User: The site on CutA, a bacterial divalent-cation tolerance protein, mixes charged side chains with small hydrophobic patches across helices and loops. How can a nanobody cover the greasy parts while satisfying the polar groups beside them?

Target: MDPLIVFCNFPDAASASTAAEAVVAAQLAACVNILPESSSVYRWEGKVVREREVPVLIKTTSDRYTALEARLRELNPAQVPEIIAVPVWSGLPAYLQWLAGSTRPVEKP

Starting nanobody: EVQLVESGGGVVQPGGSLRLSCVASRIRLGTPVMAWYRQTPGNQRDWLATIYIRGYLKYADSVKGRFTVSRDNAKNTVYLQMNSLRPEDTALYYCRDVTYDYWGQGTLVTVSS

The predicted pose of the binder on its target:
Amino acid sequence: MDPLIVFCNFPDAASASTAAEAVVAAQLAACVNILPESSSVYRWEGKVVREREVPVLIKTTSDRYTALEARLRELNPAQVPEIIAVPVWSGLPAYLQWLAGSTRPVEKP
Amino acid sequence: EVQLVESGGGVVQPGGSLRLSCVASRIRLGTPVMAWYRQTPGNQRDWLATIYIRGYLKYADSVKGRFTVSRDNAKNTVYLQMNSLRPEDTALYYCRDVTYDYWGQGTLVTVSS
């Protein structure tokens, strides 16, 4: 299993906070950083448009990504939410070990 | 622990209307993301509609324009208003707290002449 940073944008801070709590509680992520509101600028229908979004940085592992993505799609009100992942190239060993331990699948007896 | 109790199911004629209720058994500090699903025998649960914290709404194409989800936070209740009902809407209807992944026990809706 490899450590990942998953980027996701939410339309508002309340939606971001609720999703962060849900995915951490389910051990789908070790940590979610909820960033200040940002402006997103992109081309749509031939025009440059601007939207306000709340970005989150989600620390997880590769074995949890598919389940995390599915939960984010359920919890994000956007029709096509931004959900992209990058591998962690390097990190503090104790932190990476904590991250891996915090994302173990929860099995109910 | 949250328990969800659906009610309002019953028998209705095609073209009729029905309003389902989903009551949470405990007072919550936050407003959860809530959803409605339905299930016919031998099939997986089908997603119908979701109501988000800030009031954003999503609907499955099969019910868009006929079903409306709403919320009364004072009563810890979510509603599903079902209009223009068809025989294919016959199913067991569930509410789900999507945020915390809790399910109700279901309420049966039968649409028949």

Expert: It needs shape and charge to match together. Structures and binding outcomes here all come from a computational model of the interface, not from measurement. Numbering runs sequentially along each chain, without an antibody scheme.

The target offers loop residues P11, D12 and N76 to Q79, and helical residues including A14, T18, R71, E74 and L75. The nanobody's CDR1 meets L75, its CDR2 mainly meets the loops, and its CDR3 meets T18, R71 and E74. Each mutant is compared with the incumbent, the best design so far.

User: What do Y56I, K58M and T99L do to binding?

Expert: They are predicted to weaken it greatly. In the starting binder, Y56 hydrogen-bonds to target D12, K58 to the backbone of N76 and A78, and T99 rests against T18. The replacements are all nonpolar, so lost hydrogen bonds are a plausible cause, but the mutant has no reliable pose to inspect.

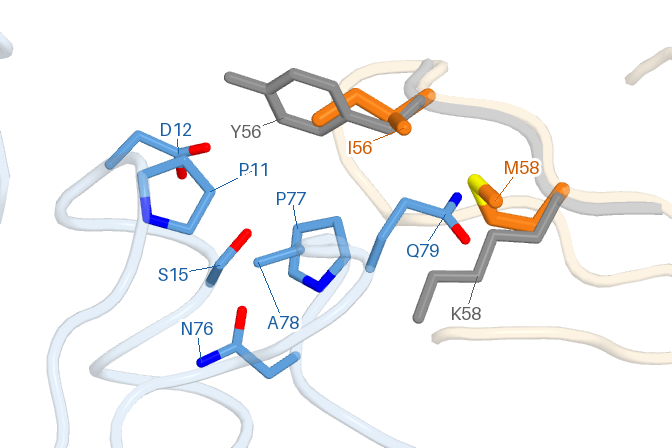
Y56I and K58M laid onto the earlier pose near target D12, N76, P77 and A78, with old side chains gray, new ones orange and target residues blue. Here and below, any dashes link polar atoms that lie close in one sampled model; the text counts only contacts that most of the models share.

User: Predict the outcome of M34I, Y52W and T99V on complex formation.

Expert: It is predicted to be strongly favoured, and this becomes the incumbent. In CDR2, W52 covers target L75, N76 and P77 as tyrosine did, but its hydrogen bond goes to the backbone of L75 instead of E74. V99 keeps the backbone bond to R71 and leaves T18, while I34 makes no steady contact. Binder Y56 settles against D12, and V33 and I53 lose packing. The broader indole may suit this patch, though no change is isolated.

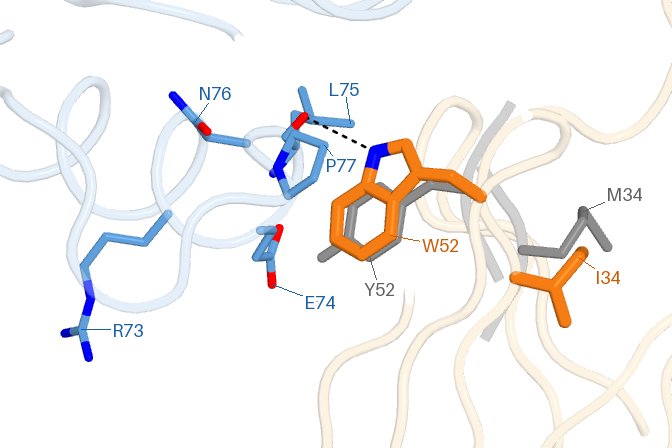
Y52W and M34I, with target E74, L75, N76 and P77.

User: Is the W52Y, Y56F, R96H mutant predicted to bind more strongly?

Expert: No, far more weakly, with no dependable pose. It gives up the indole, the hydroxyl that can bond to target D12, and the CDR3 arginine that pairs with E74. Histidine is shorter and mostly neutral, so probably a poor substitute in that salt bridge.

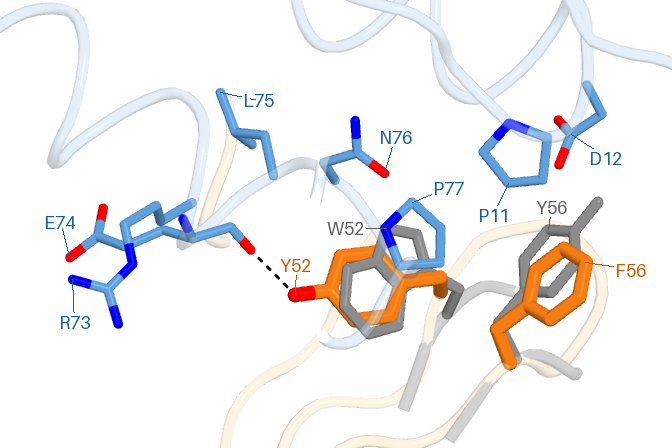
W52Y and Y56F, with target P11, D12, L75 and P77.

User: Would V33I with R54K make a stronger or a weaker candidate?

Expert: Stronger, the model suggests, and both changes carry forward. In CDR1, V33 only grazes the target, whereas the longer I33 reaches L75. K54 retains the salt bridge that arginine makes with target D12 in the previous incumbent. Better hydrophobic contact with the charge preserved is a plausible explanation.

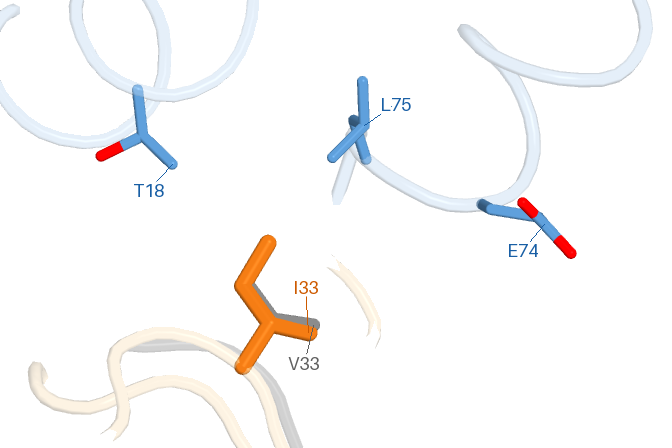
V33I, with target T18, E74 and L75.

User: Would G30D and P32N be a step backward?

Expert: Yes, predicted binding worsens. Binder position 30 has no steady contact either way, and N32 loses only proline's faint touch on target T18. The contacts explain little here, though replacing glycine and proline could alter the shape of CDR1.

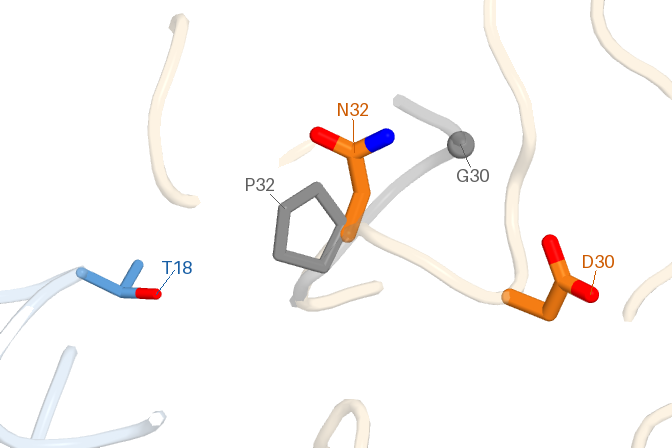
P32N and G30D, with target T18.

User: Do I33V, K54S and V98I push affinity up or down?

Expert: Down, in the prediction. V33 withdraws from target L75, and S54, short and uncharged, forfeits the salt bridge to D12. I98 keeps its backbone bond to R71 and adds packing against E74 and L75, apparently too little to compensate.

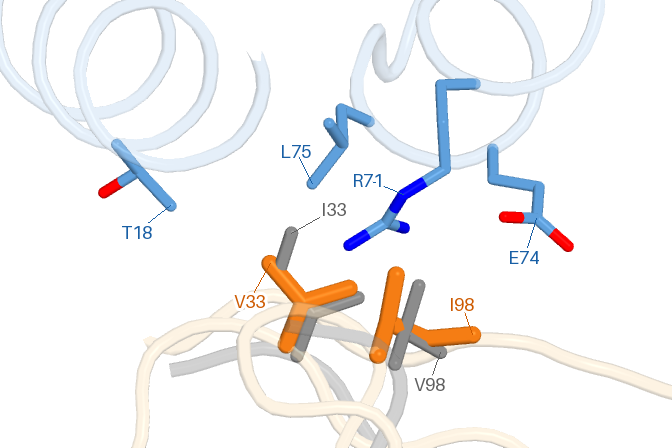
V98I and I33V, with target T18, R71, E74 and L75.

User: What do P32N, I53P and L57T do to binding?

Expert: They strengthen predicted binding, giving a new incumbent. None of the new residues touches the target steadily, and binder I33 even loosens from L75, so the contacts do not explain the gain. Proline might stiffen CDR2. Since P32N appears in both a losing and a winning mutant, its own effect is unclear.

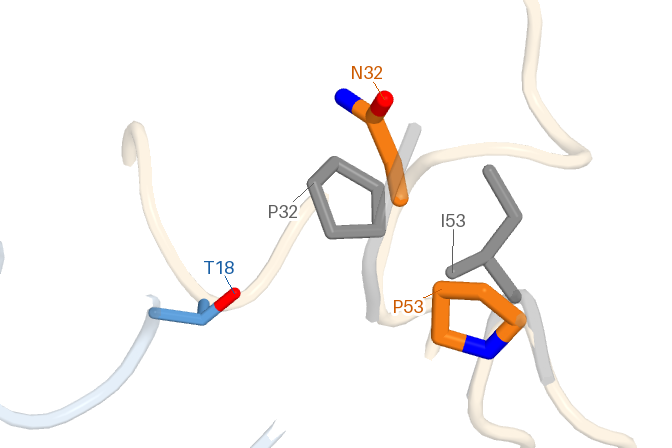
P32N and I53P, with target T18.

User: How should W52R and Y56S affect complex formation?

Expert: It is predicted to be heavily disfavoured, and the model cannot place the binder with confidence. The incumbent's W52 and Y56 both lie against target P77, and prolines pair well with aromatic faces. A flexible cation and a small serine probably cannot reproduce that cover.

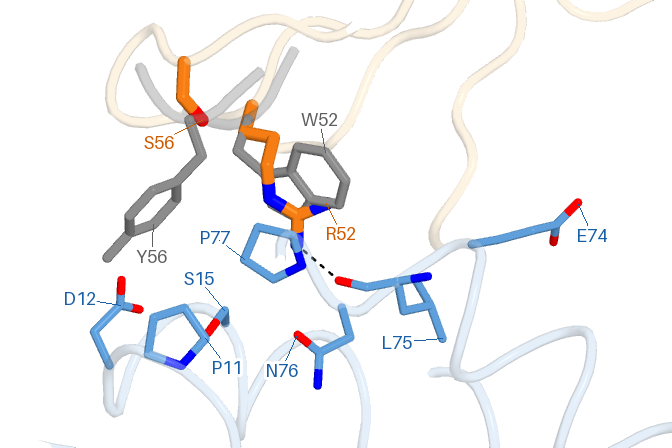
W52R and Y56S, with target P11, D12, L75 and P77.

User: Is W52Y, Y56N, V98S predicted to bind more strongly?

Expert: No, much more weakly, again without a trustworthy pose. Binder position 52 stays aromatic but shrinks, N56 lacks the ring that spans target P11 and P77, and S98 offers less surface to E74. Being able to hydrogen-bond does not seem enough.

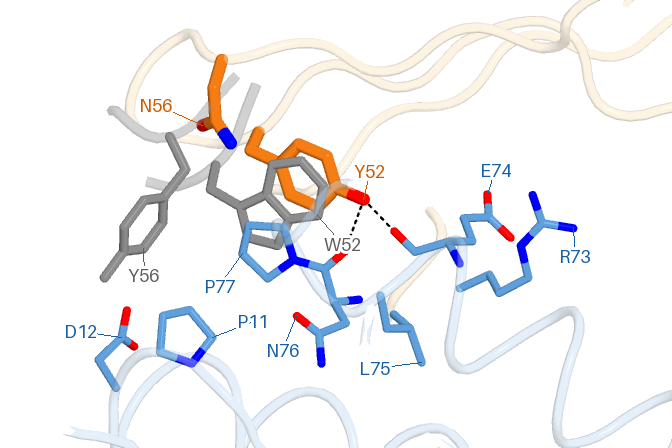
W52Y and Y56N, with target P11, D12, L75 and P77.

User: Would W52L with Y56W be a stronger or a weaker candidate?

Expert: Much weaker, by the prediction. L52 retains only target P77, losing N76 and both the packing and the backbone bond at L75. W56 still covers P11, D12 and P77 but makes no hydrogen bond to D12. Binder I33 regains L75 and Y59 gains a backbone bond to Q79, without rescuing it. This suggests that the rings' polar groups matter alongside their bulk.

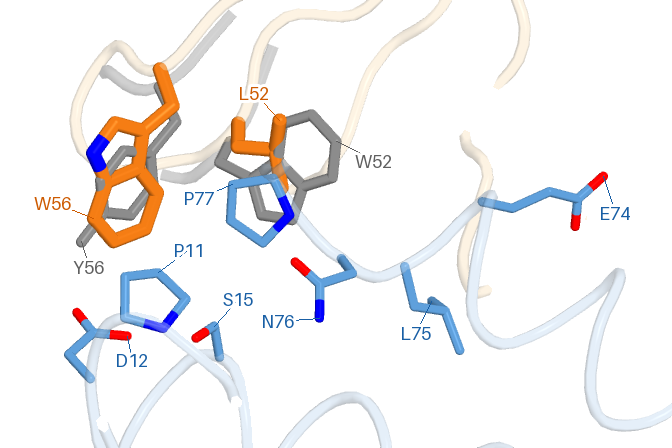
Y56W and W52L, with target P11, D12, L75, N76 and P77.

User: Would K58S, Y59Q and V98Q be a step backward?

Expert: Yes, a large predicted one, with no settled pose. The incumbent's K58 hydrogen-bonds to the backbone of target R73, N76 and A78, which serine is probably too short to reach. Y59 only brushes Q79, and V98 lies against E74. Losing lysine is my main suspect, but it is not isolated.

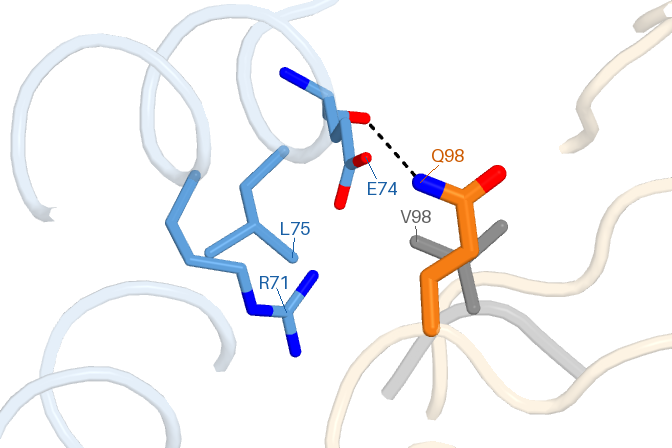
V98Q, with target R71, E74 and L75.

User: Do K54M and Y59T move affinity up or down?

Expert: Predicted affinity goes down. Methionine is about as long as lysine but uncharged, and the salt bridge to target D12 gives way to a glancing contact. T59 loses a faint touch on Q79, while binder I33 regains L75. Together with the K54S mutant, this suggests position 54 needs charge as well as length.

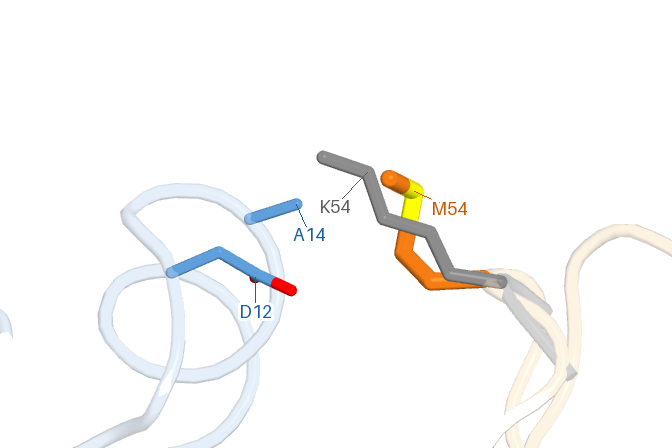
K54M, with target D12 and A14.

User: What do K58E, R96Y and V99A do to binding?

Expert: They sharply weaken it in the model, which finds no convincing pose. E58 would bring negative charge to backbone carbonyls that accept lysine's hydrogen bonds. Y96 relieves the close approach of like charges to target R71 but sacrifices the E74 salt bridge. V99 bonds through its backbone, which alanine could in principle also do.

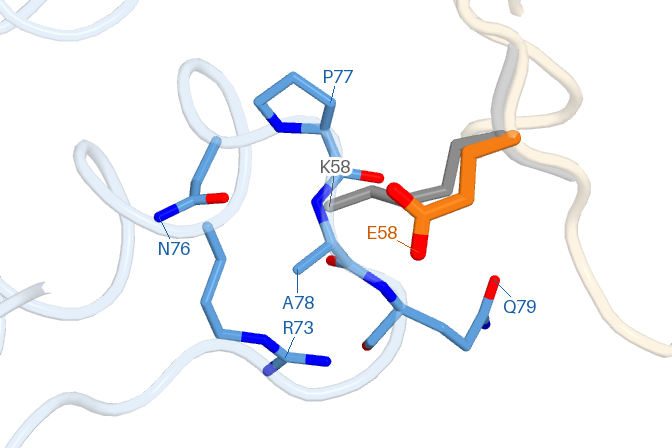
K58E laid onto the earlier pose, with target R73, N76, P77 and A78.

User: Predict the effect of W52T, R96L and V98I on complex formation.

Expert: It is predicted to be strongly disfavoured, and the pose is uncertain. Threonine is too small to span target L75 to P77, and leucine cannot pair with the charge of E74. I98 keeps its backbone bond in an earlier mutant, so the other changes seem likelier causes.

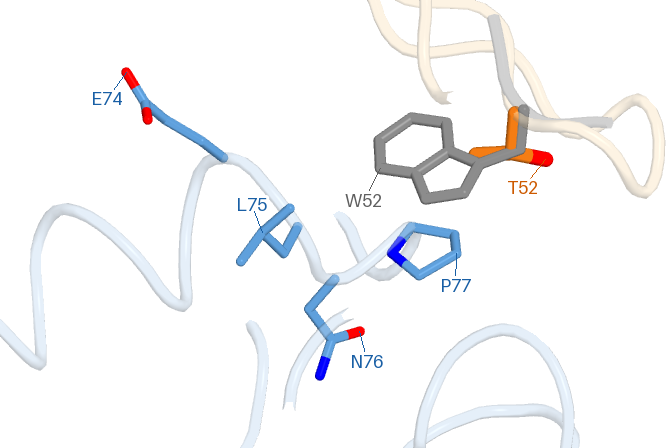
W52T laid onto the earlier pose, with target E74, L75, N76 and P77.

User: Is I33V, K54H, Y56T predicted to bind more strongly?

Expert: No, far more weakly. H54 trades target D12 for A14, and T56 keeps only P77, so both let go of the aspartate. Binder K58 also loses its bond to R73, while V98 gains L75. Position 33 remains marginal, which points toward the CDR2 losses.

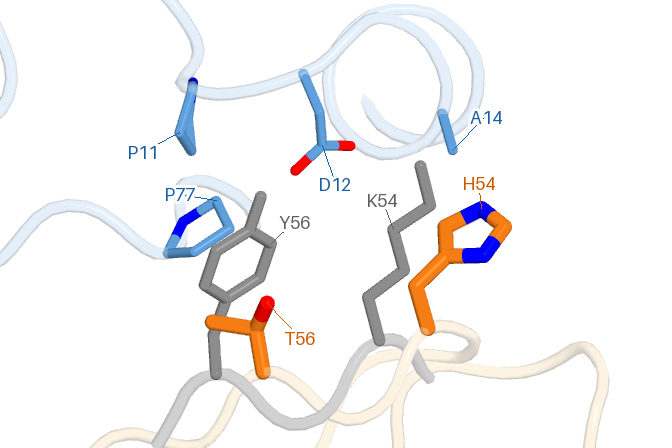
Y56T and K54H, with target P11, D12, A14 and P77.

User: Would Y56S, V98Y and V99Q make a stronger or a weaker candidate?

Expert: A far weaker one, the model suggests, despite new contacts. Y98 hydrogen-bonds to target E74 and meets L75, Q99 bonds to T18, and binder I33, Y37 and W47 also engage. But the backbone bonds to R71 vanish, along with R96's salt bridge, and S56 merely skims P77. The new contacts seem a poor exchange for the old.

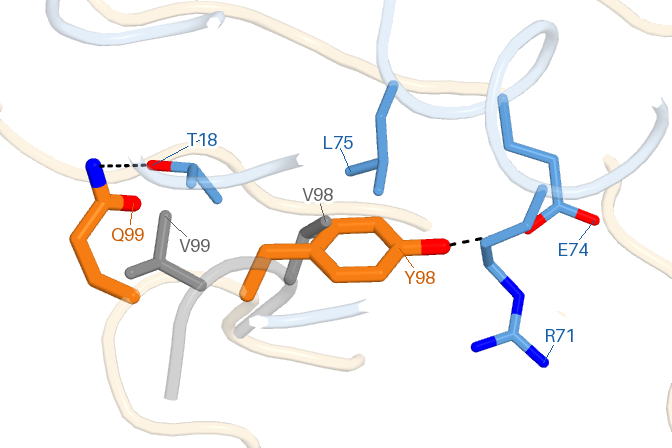
V98Y and V99Q, with the old binder laid onto the new pose near target T18, R71, E74 and L75.

User: Would I33M, Y56S and K58R be a step backward?

Expert: Yes, predicted binding worsens greatly. M33 reaches target L75, but S56 abandons P11 and D12, and binder K54 loses its salt bridge. R58 stays positive yet only rests on P77, without lysine's backbone bonds. Charge alone may not suffice there, though losing the neighbouring tyrosine confounds the comparison.

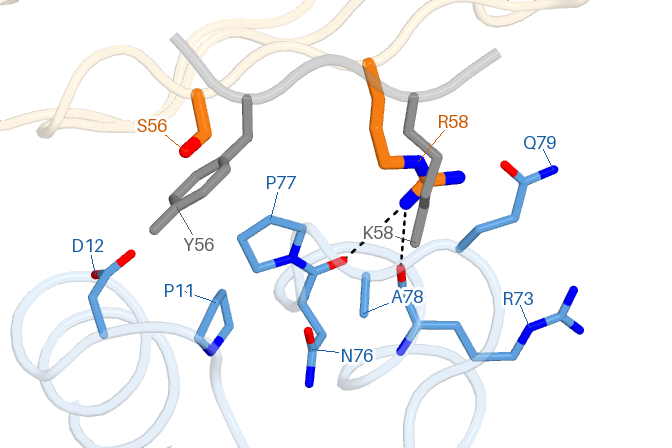
K58R and Y56S, with target P11, D12, R73, N76, P77 and A78.

User: Which design comes out best overall?

Expert: The incumbent carrying P32N, V33I, M34I, Y52W, I53P, R54K, L57T and T99V. It is predicted to bind far better than the start, with a confidently modelled interface.

Final nanobody: EVQLVESGGGVVQPGGSLRLSCVASRIRLGTNIIAWYRQTPGNQRDWLATIWPKGYTKYADSVKGRFTVSRDNAKNTVYLQMNSLRPEDTALYYCRDVVYDYWGQGTLVTVSS

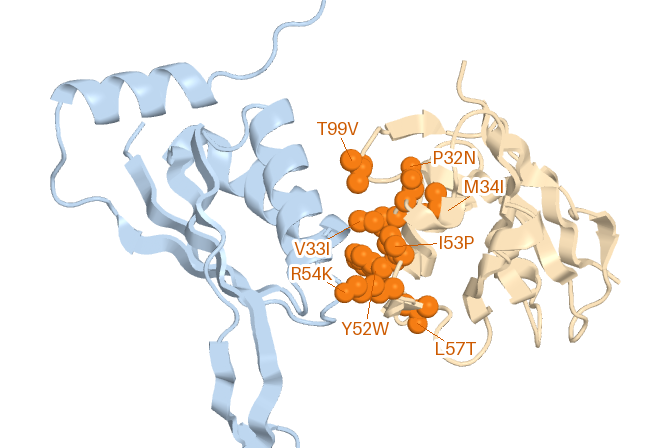
The whole final complex, with the target pale blue, the binder pale orange and side chains that differ from the start as orange spheres.

User: What does this target want from a binder?

Expert: The predictions favor aromatic rings that also hydrogen-bond, flanked by well-placed positive charges. In CDR2, that means tryptophan at 52 over target L75 to P77, and tyrosine at 56 covering P11 and P77 while bonding to D12. Position 54 suits a cation for D12, and 58 a lysine for the backbone of R73, N76 and A78.

In CDR3, they favor arginine at 96 for target E74, despite nearby R71, and compact valines at 98 and 99, whose backbones bond to R71.

They disfavor shrinking the rings, removing the tyrosine hydroxyl, neutralising or reversing the charges, and trading these anchors for peripheral contacts. Because every mutant combines changes, each single-position preference remains an inference.